The target is a bacterial DUF433 domain-containing protein.

Target sequence: MATTKIRKTPGICNGAACIGRTQIPVWEVIALQSQGCSDVNLLSDYPQLTRDDLKAARTYYAQHPEEIDAAITAENSEI

Starting minibinder: GPATPEEIDRFYERFPEIRAEIRGRVPASDAELRRVAAEFIEILRRKEAKRGGPYPPSFQLLIARNKIPPLVAELRARRRAAQ

Structure prediction before any mutation:
């Protein structure tokens, strides 16, 4: 029941996969995790997120690695 | 407008690892480091305007780290042009 869903909503974050009903993209969380940001630090910086949300983001990334990697690359390439 | 001296000073106080990473790649002077910080601050301002709000500190650091290679390349190009 209280399972975090990853949602793609037109008009929100350009349709990027977002965590639950937040406007926080999965790629944003994964980018920080790949740089070594701990769950404790993530939850401190994103107090609206829960540990279940972070797990759902990691699970989504494991299932859609090319989508999330492409989103991170696109963000890093913006000037 | 342009980043203020106070914003630039705070940037390296908040993110001293960025100064160290730049100096590990090029022997940047204090003036060059201040110019690089000003560019980071402007990049962050544009990204926050697009996002519609401020990024938390961990993401600001990630943005800064991702821009080190192109900003170091620009710094090297400026040095060549000045010789």
């Amino acid at each position: 029941m209280a399972t975090t869903k990853i949602r793609k909503t037109p008009g929100i974050c350009n349709g990027a996969a977002c965590i639950g009903r937040t406007q926080i993209p999965v790629w944003e969380v994964i980018a920080l995790q790949s740089q070594g940001c701990s769950d404790v630090n993530l939850l401190s910086d994103y107090p609206q997120l829960t540990r279940d949300d972070l797990k759902a983001a990691r699970t989504y990334y494991a299932q859609h690695p090319e989508e999330i990697d492409a989103a991170i690359t696109a963000e890093n390439s913006e000037i | 407008g342009p980043a203020t001296p106070e914003e630039i000073d705070r940037f390296y106080e908040r993110f001293p690892e960025i100064r160290a990473e730049i100096r590990g790649r090029v022997p940047a002077s204090d003036a060059e480091l201040r110019r690089v910080a000003a560019e980071f601050i402007e990049i962050l301002r544009r990204k926050e305007a697009k996002r519609g709000g401020p990024y938390p500190p961990s993401f600001q650091l990630l943005i800064a780290r991702n821009k080190i290679p192109p900003l170091v390349a620009e710094l090297r190009a400026r040095r060549r042009a000045a010789q």

All structures and binding outcomes here are computed predictions, with no measurements behind them.

## Variant 1

Lys50→Phe/Phe59→Leu appears to compromise predicted binding relative to the starting design, our first incumbent. Originally, Lys50 on binder helix 3 forms a salt bridge with target Glu78, while Phe59 on helix 4 rests against target Trp27, Glu28 and Leu32. The variant cannot be placed reliably, so the cost of losing either the charge or the ring is unclear.

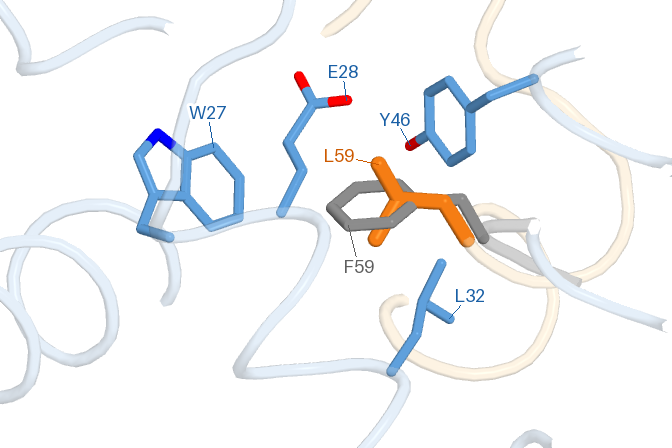
Phe59→Leu near target Trp27, Glu28 and Leu32, with the old side chain gray, the new one orange and target residues blue. The close-ups each come from a single predicted structure, whose polar contacts are dashed; the text goes by what most predictions agree on, which may be fewer bonds.

## Variant 2

The Leu62→Ala/Arg65→Glu variant loses predicted affinity. On binder helix 4, Leu62 covers target Ala31, Leu32 and Gln35, whereas alanine only grazes the last two. Position 65 goes from having no stable partner to brushing target Gln35. Lost hydrophobic packing is a likely cause, though the charge reversal may contribute.

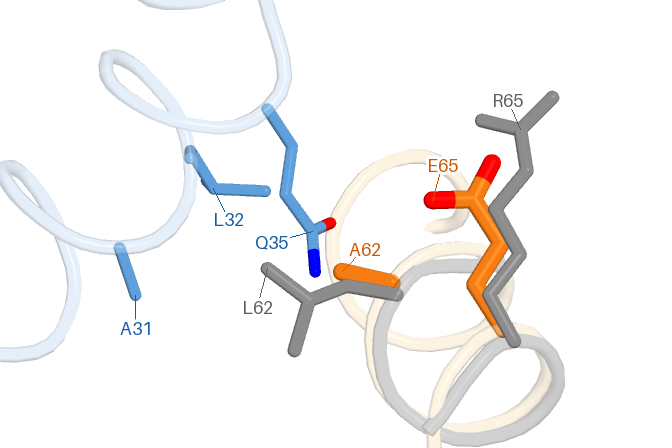
Leu62→Ala/Arg65→Glu beside target Ala31, Leu32 and Gln35.

## Variant 3

For Arg46→Tyr/Phe59→Arg, computed affinity stays about level with the incumbent, which remains in place. Position 46 loses a faint touch on target Ile79. Binder Arg59 forms salt bridges with target Glu28 and Glu75, and binder Arg65 gains a hydrogen bond to target Gln35. However, binder Lys50 and Arg51 lose their salt bridges and Lys47 a hydrogen bond, so gains and losses may cancel.

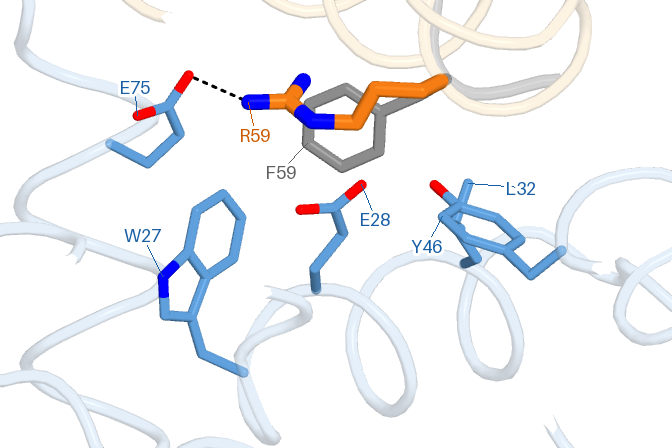
Phe59→Arg among target Trp27, Glu28, Leu32 and Glu75.

## Variant 4

All told, Tyr55→Phe/Phe59→Met is predicted to bind more strongly, and it becomes the incumbent. Binder loop position 55 still leans on target Glu28, and Met59 keeps the old ring's partners. Binder Arg46 gains a hydrogen bond to the backbone of target Ile79. Flexible methionine may fit better, or shedding the hydroxyl may ease burial at 55.

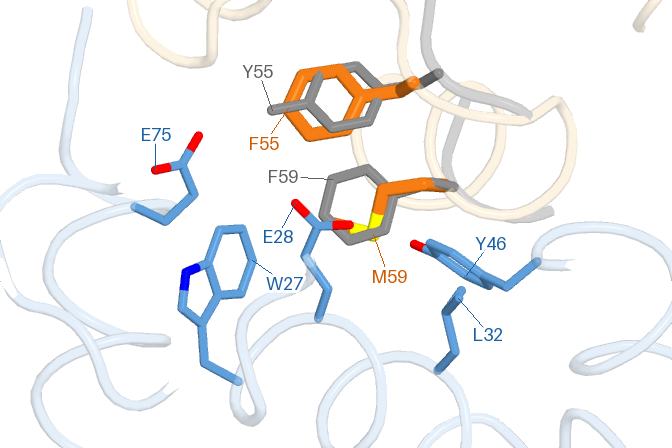
Tyr55→Phe/Phe59→Met near target Trp27, Glu28 and Leu32.

## Variant 5

The Pro57→Asn/Met59→Asn change seems to hurt predicted binding badly. In the incumbent, Pro57 skims target Asp45 and Met59 lies against target Trp27, Glu28 and Leu32. No dependable binding geometry emerges for the variant, but a short polar amide plausibly suits that patch poorly.

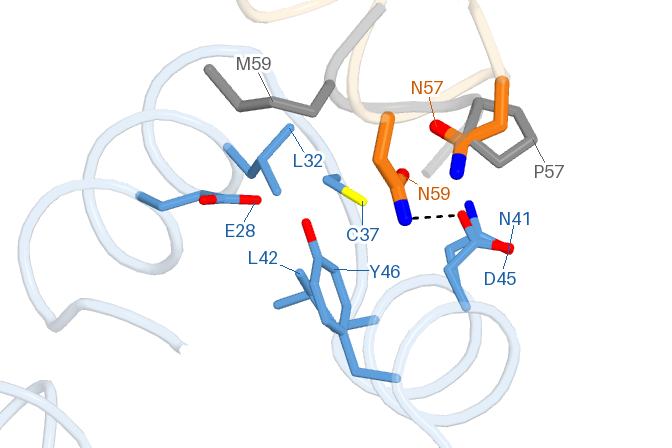
Pro57→Asn/Met59→Asn with target Glu28, Leu32 and Asp45.

## Variant 6

Glu42→Arg/Lys50→Arg is expected to bind on par with the incumbent and is not kept. Binder position 42 has no lasting target contact either way. Arg50 preserves the salt bridge to target Glu78, as a like-charged substitute might. Its added packing there, and that of binder Ser58 on target Leu32, brings no evident benefit.

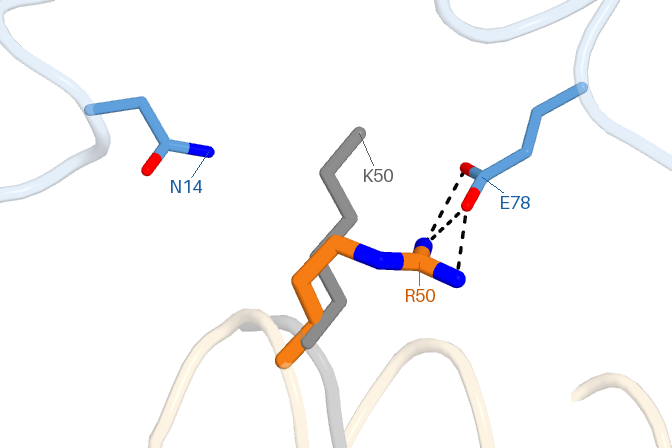
Lys50→Arg near target Asn14 and Glu78.

## Variant 7

Lys67→Leu/Glu74→Arg appears to boost modelled binding and is carried forward. On binder helix 4, Lys67 donates hydrogen bonds to the backbone of target Asn76 and Glu78. Leucine only brushes target Glu78 and Ile79, and the new Arg74 just reaches the latter.

The benefit may be indirect: binder Ile43 now meets target Ile79, binder Ser58 meets target Leu32, and binder Lys47 trades a salt bridge with target Glu78 for a bond to its backbone. Removing a negative charge near this acidic stretch could also help.

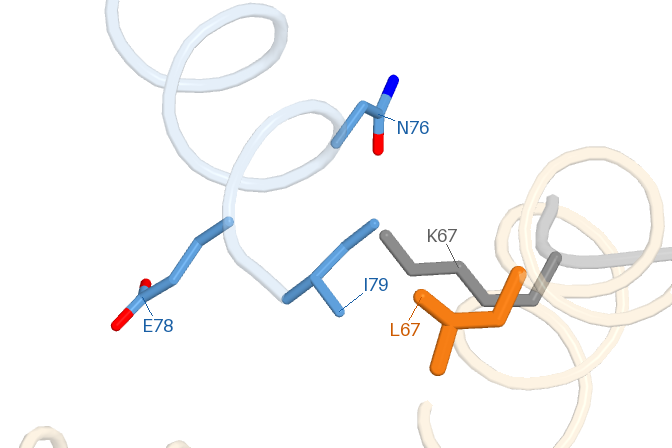
Lys67→Leu beside target Asn76, Glu78 and Ile79.

## Variant 8

The Phe55→Met/Asn66→Phe variant loses much predicted affinity. Met55 gives up the ring's contact with target Glu28. On helix 4, Phe66 touches target Asn76 but cannot reproduce asparagine's hydrogen bond to it. Binder Ser58 also loses its packing on target Leu32 and its backbone bond to target Asp45, suggesting wider disruption.

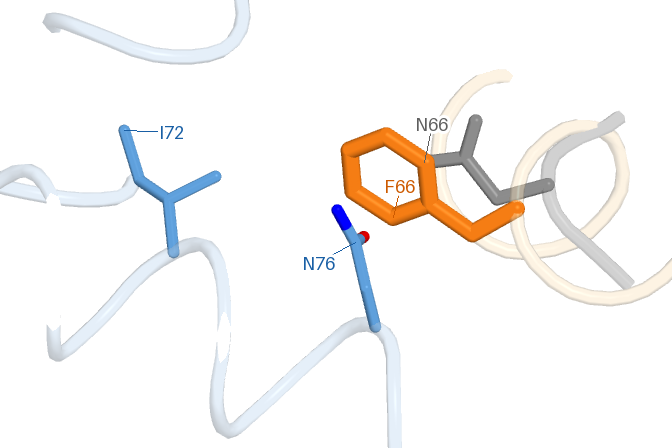
Asn66→Phe near target Ile72 and Asn76.

## Variant 9

For Pro56→Met/Leu67→Ile, computed affinity declines from the incumbent. In the binder loop, Pro56 sits against target Asp45 and Tyr46, while methionine keeps only Tyr46. Binder Ser58 also leaves target Leu32. New packing of binder Ile67 on target Ile79 and binder Phe55 on target Trp27 does not compensate, perhaps because proline's rigidity shapes the loop.

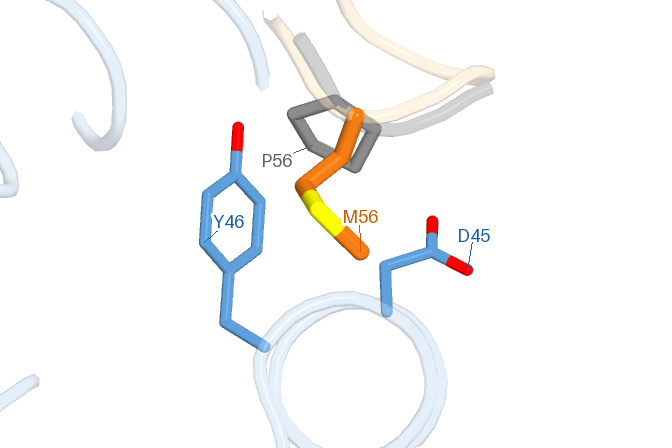
Pro56→Met beside target Asp45 and Tyr46.

## Variant 10

Overall, Phe40→Gly/Ser58→Leu is modelled to bind more strongly and becomes the incumbent. Early in binder helix 4, Leu58 sacrifices serine's side-chain hydrogen bond to target Asp45 but retains the backbone one. Its packing extends from target Leu32 to Asn41 and Asp45. That broader coverage is a plausible cause, although position 40, which has no stable target contact, could act indirectly.

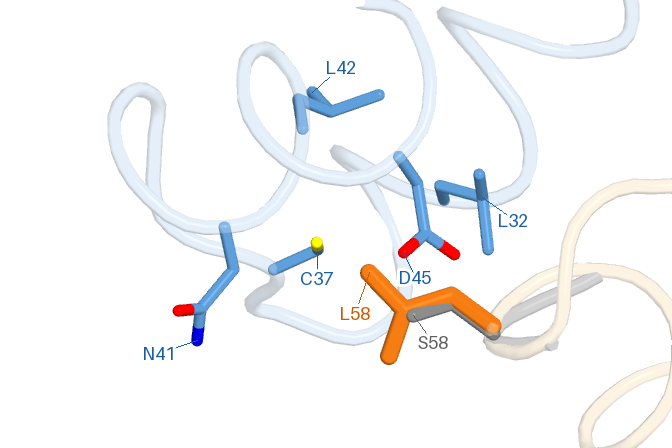
Ser58→Leu among target Leu32, Asn41 and Asp45.

## Variant 11

The Pro56→Lys/Leu58→Ile change seems to hurt predicted binding. Lys56 retains target Tyr46 but loses Asp45. Ile58 loses both target Asn41 and the backbone bond to target Asp45, though binder Phe55 picks up target Trp27. Isoleucine branches closer to the backbone than leucine and may fit less well, and losing proline may matter again.

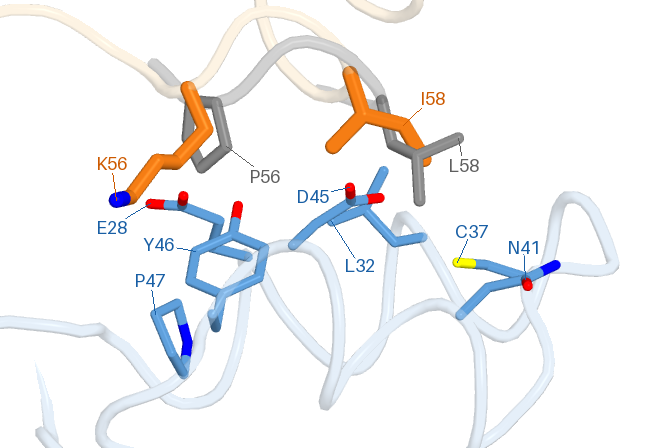
Pro56→Lys/Leu58→Ile near target Leu32, Asn41, Asp45 and Tyr46.

## Variant 12

Leu58→Ser/Met59→Phe is expected to bind far more weakly than the incumbent. Both mutations restore starting residues. Ser58 regains its side-chain bond to target Asp45 but forfeits leucine's packing, while Phe59 touches the same residues as methionine. This supports the value of the Leu58 and Met59 pair without separating their contributions.

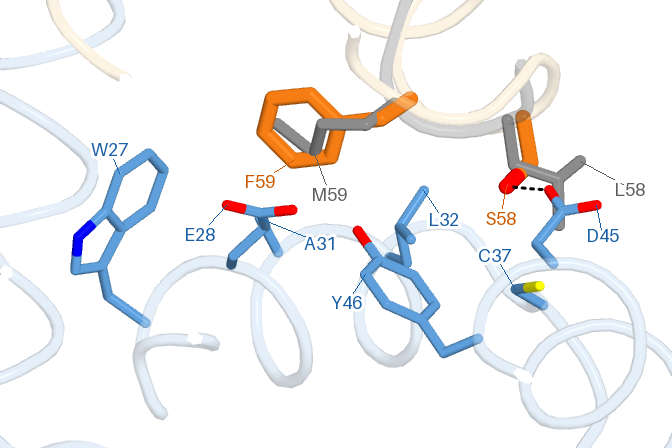
Leu58→Ser/Met59→Phe with target Trp27, Glu28, Leu32 and Asp45.

## Variant 13

Ile43→Leu/Lys47→Leu appears to compromise modelled binding severely. On the incumbent's helix 3, Ile43 meets target Ile79, while Lys47 pairs with target Glu75 and bonds to the backbone of Glu75 and Glu78. Leucine cannot supply those polar interactions, a plausible explanation even though the variant's placement is uncertain.

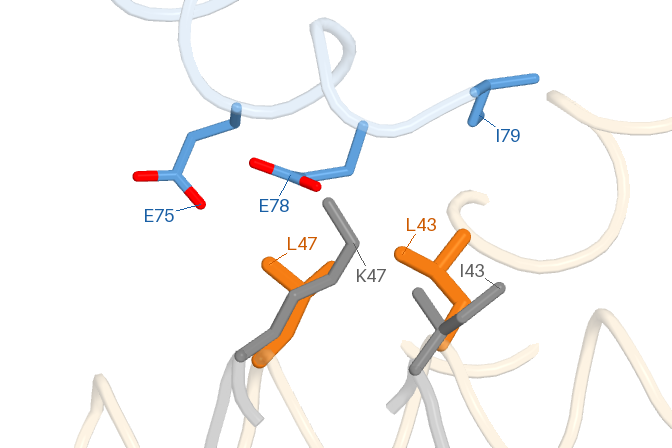
Ile43→Leu/Lys47→Leu near target Glu75, Glu78 and Ile79.

## Variant 14

The Ile43→Glu/Arg46→Glu variant suffers a large loss of predicted affinity. Both positions lose touch with target Ile79. Binder Lys47 and Lys50 also lose their salt bridges to target Glu75 and Glu78, and Lys47 its bond to the latter's backbone. The added carboxylates probably repel this acidic segment.

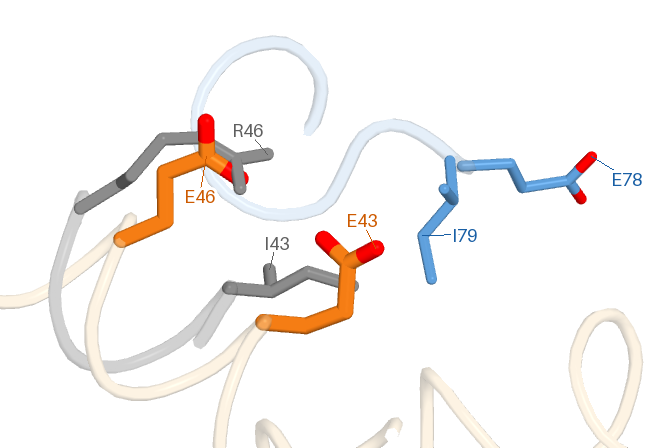
Ile43→Glu/Arg46→Glu beside target Glu78 and Ile79.

## Variant 15

For Leu58→Tyr/Arg74→Ile, computed affinity falls far below the incumbent's. Tyr58 keeps target Asn41 and Asp45 but exchanges Leu32 for Cys37. Binder Arg74 by now rests against target Ile79, a contact isoleucine loses. An oversized ring at 58, lost reach and charge at 74, or both could be responsible.

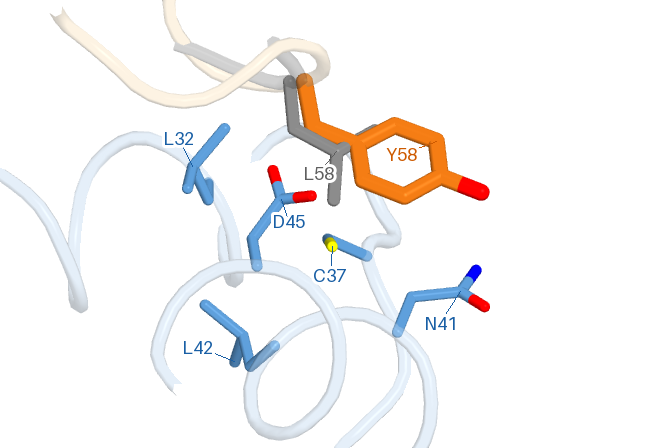
Leu58→Tyr among target Leu32, Cys37, Asn41 and Asp45.

## Variant 16

Taken together, Lys47→Leu/Arg51→Phe is predicted to bind much more weakly. It removes the helix 3 charges that pair with target Glu75 and Glu28, respectively. The variant's pose is unresolved, but the result fits an acidic surface that prefers positive partners to hydrophobic ones.

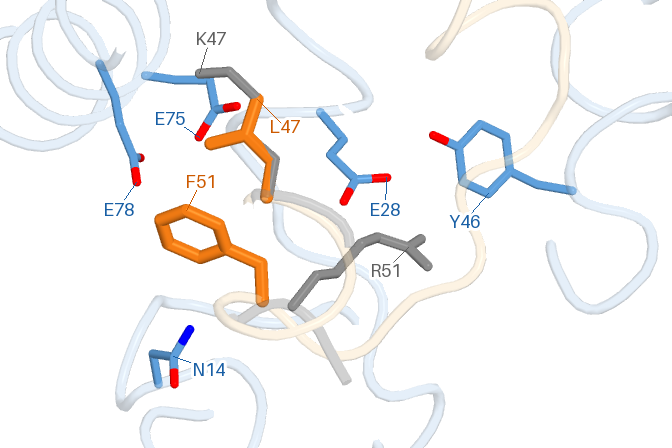
Lys47→Leu/Arg51→Phe superimposed on the incumbent's pose, near target Glu28, Glu75 and Glu78.

## Variant 17

The Lys50→His/Met59→Asp change seems to hurt predicted binding greatly. Histidine is mostly uncharged, making it a doubtful substitute in the salt bridge to target Glu78. Aspartate would replace methionine's packing with a negative charge beside target Glu28. Both explanations are inferences, as the variant yields no trustworthy complex.

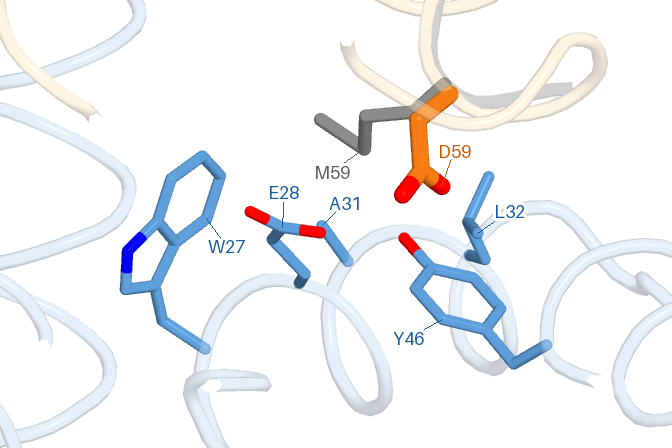
Met59→Asp overlaid on the incumbent's pose, near target Trp27, Glu28 and Leu32.

## Variant 18

Arg51→Ser/Pro57→Arg is expected to show far weaker binding than the incumbent. Ser51 loses the salt bridge to target Glu28, while position 57 goes from grazing target Asp45 to bonding with it through the binder backbone. That bond apparently cannot offset the lost bridge, the lost proline rigidity, or both.

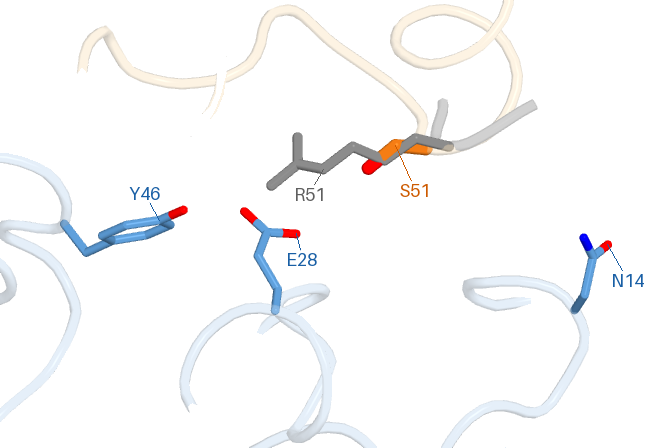
Arg51→Ser near target Asn14, Glu28 and Tyr46.

## The final design

Variant 10 is the overall best, with far better predicted binding than the start. It carries Phe40→Gly/Tyr55→Phe/Ser58→Leu/Phe59→Met/Lys67→Leu/Glu74→Arg.

Final sequence: GPATPEEIDRFYERFPEIRAEIRGRVPASDAELRRVAAEGIEILRRKEAKRGGPFPPLMQLLIARNLIPPLVARLRARRRAAQ

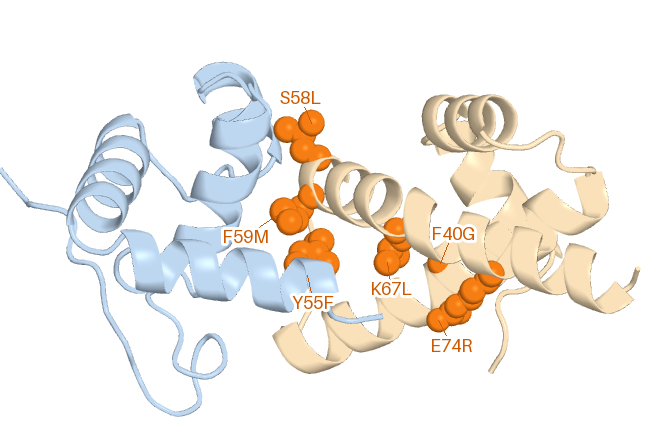
The final complex, with the target pale blue, the binder pale orange and side chains that differ from the start as orange spheres.

## What this target wants

The predictions favor positive side chains on binder helix 3, where Lys47, Lys50 and Arg51 pair with target Glu75, Glu78 and Glu28. Arginine also appears acceptable at 50.

They also favor well-fitted nonpolar residues. Binder Leu58, Met59 and Leu62 gather around target Leu32, while binder Phe55 and Pro56 cover target Glu28, Asp45 and Tyr46. Binder Ile43, Pro70 and Arg74 meet target Ile79, and binder Asn66 supplies a polar partner for target Asn76.

Because mutations come in pairs, individual blame remains tentative. Still, the predictions argue against removing the helix 3 salt bridges, adding acids near the target's glutamates, or replacing Pro56 or Asn66 in the binder. They likewise disfavor short polar residues at 59, alanine at 62, and serine, isoleucine or tyrosine in place of Leu58.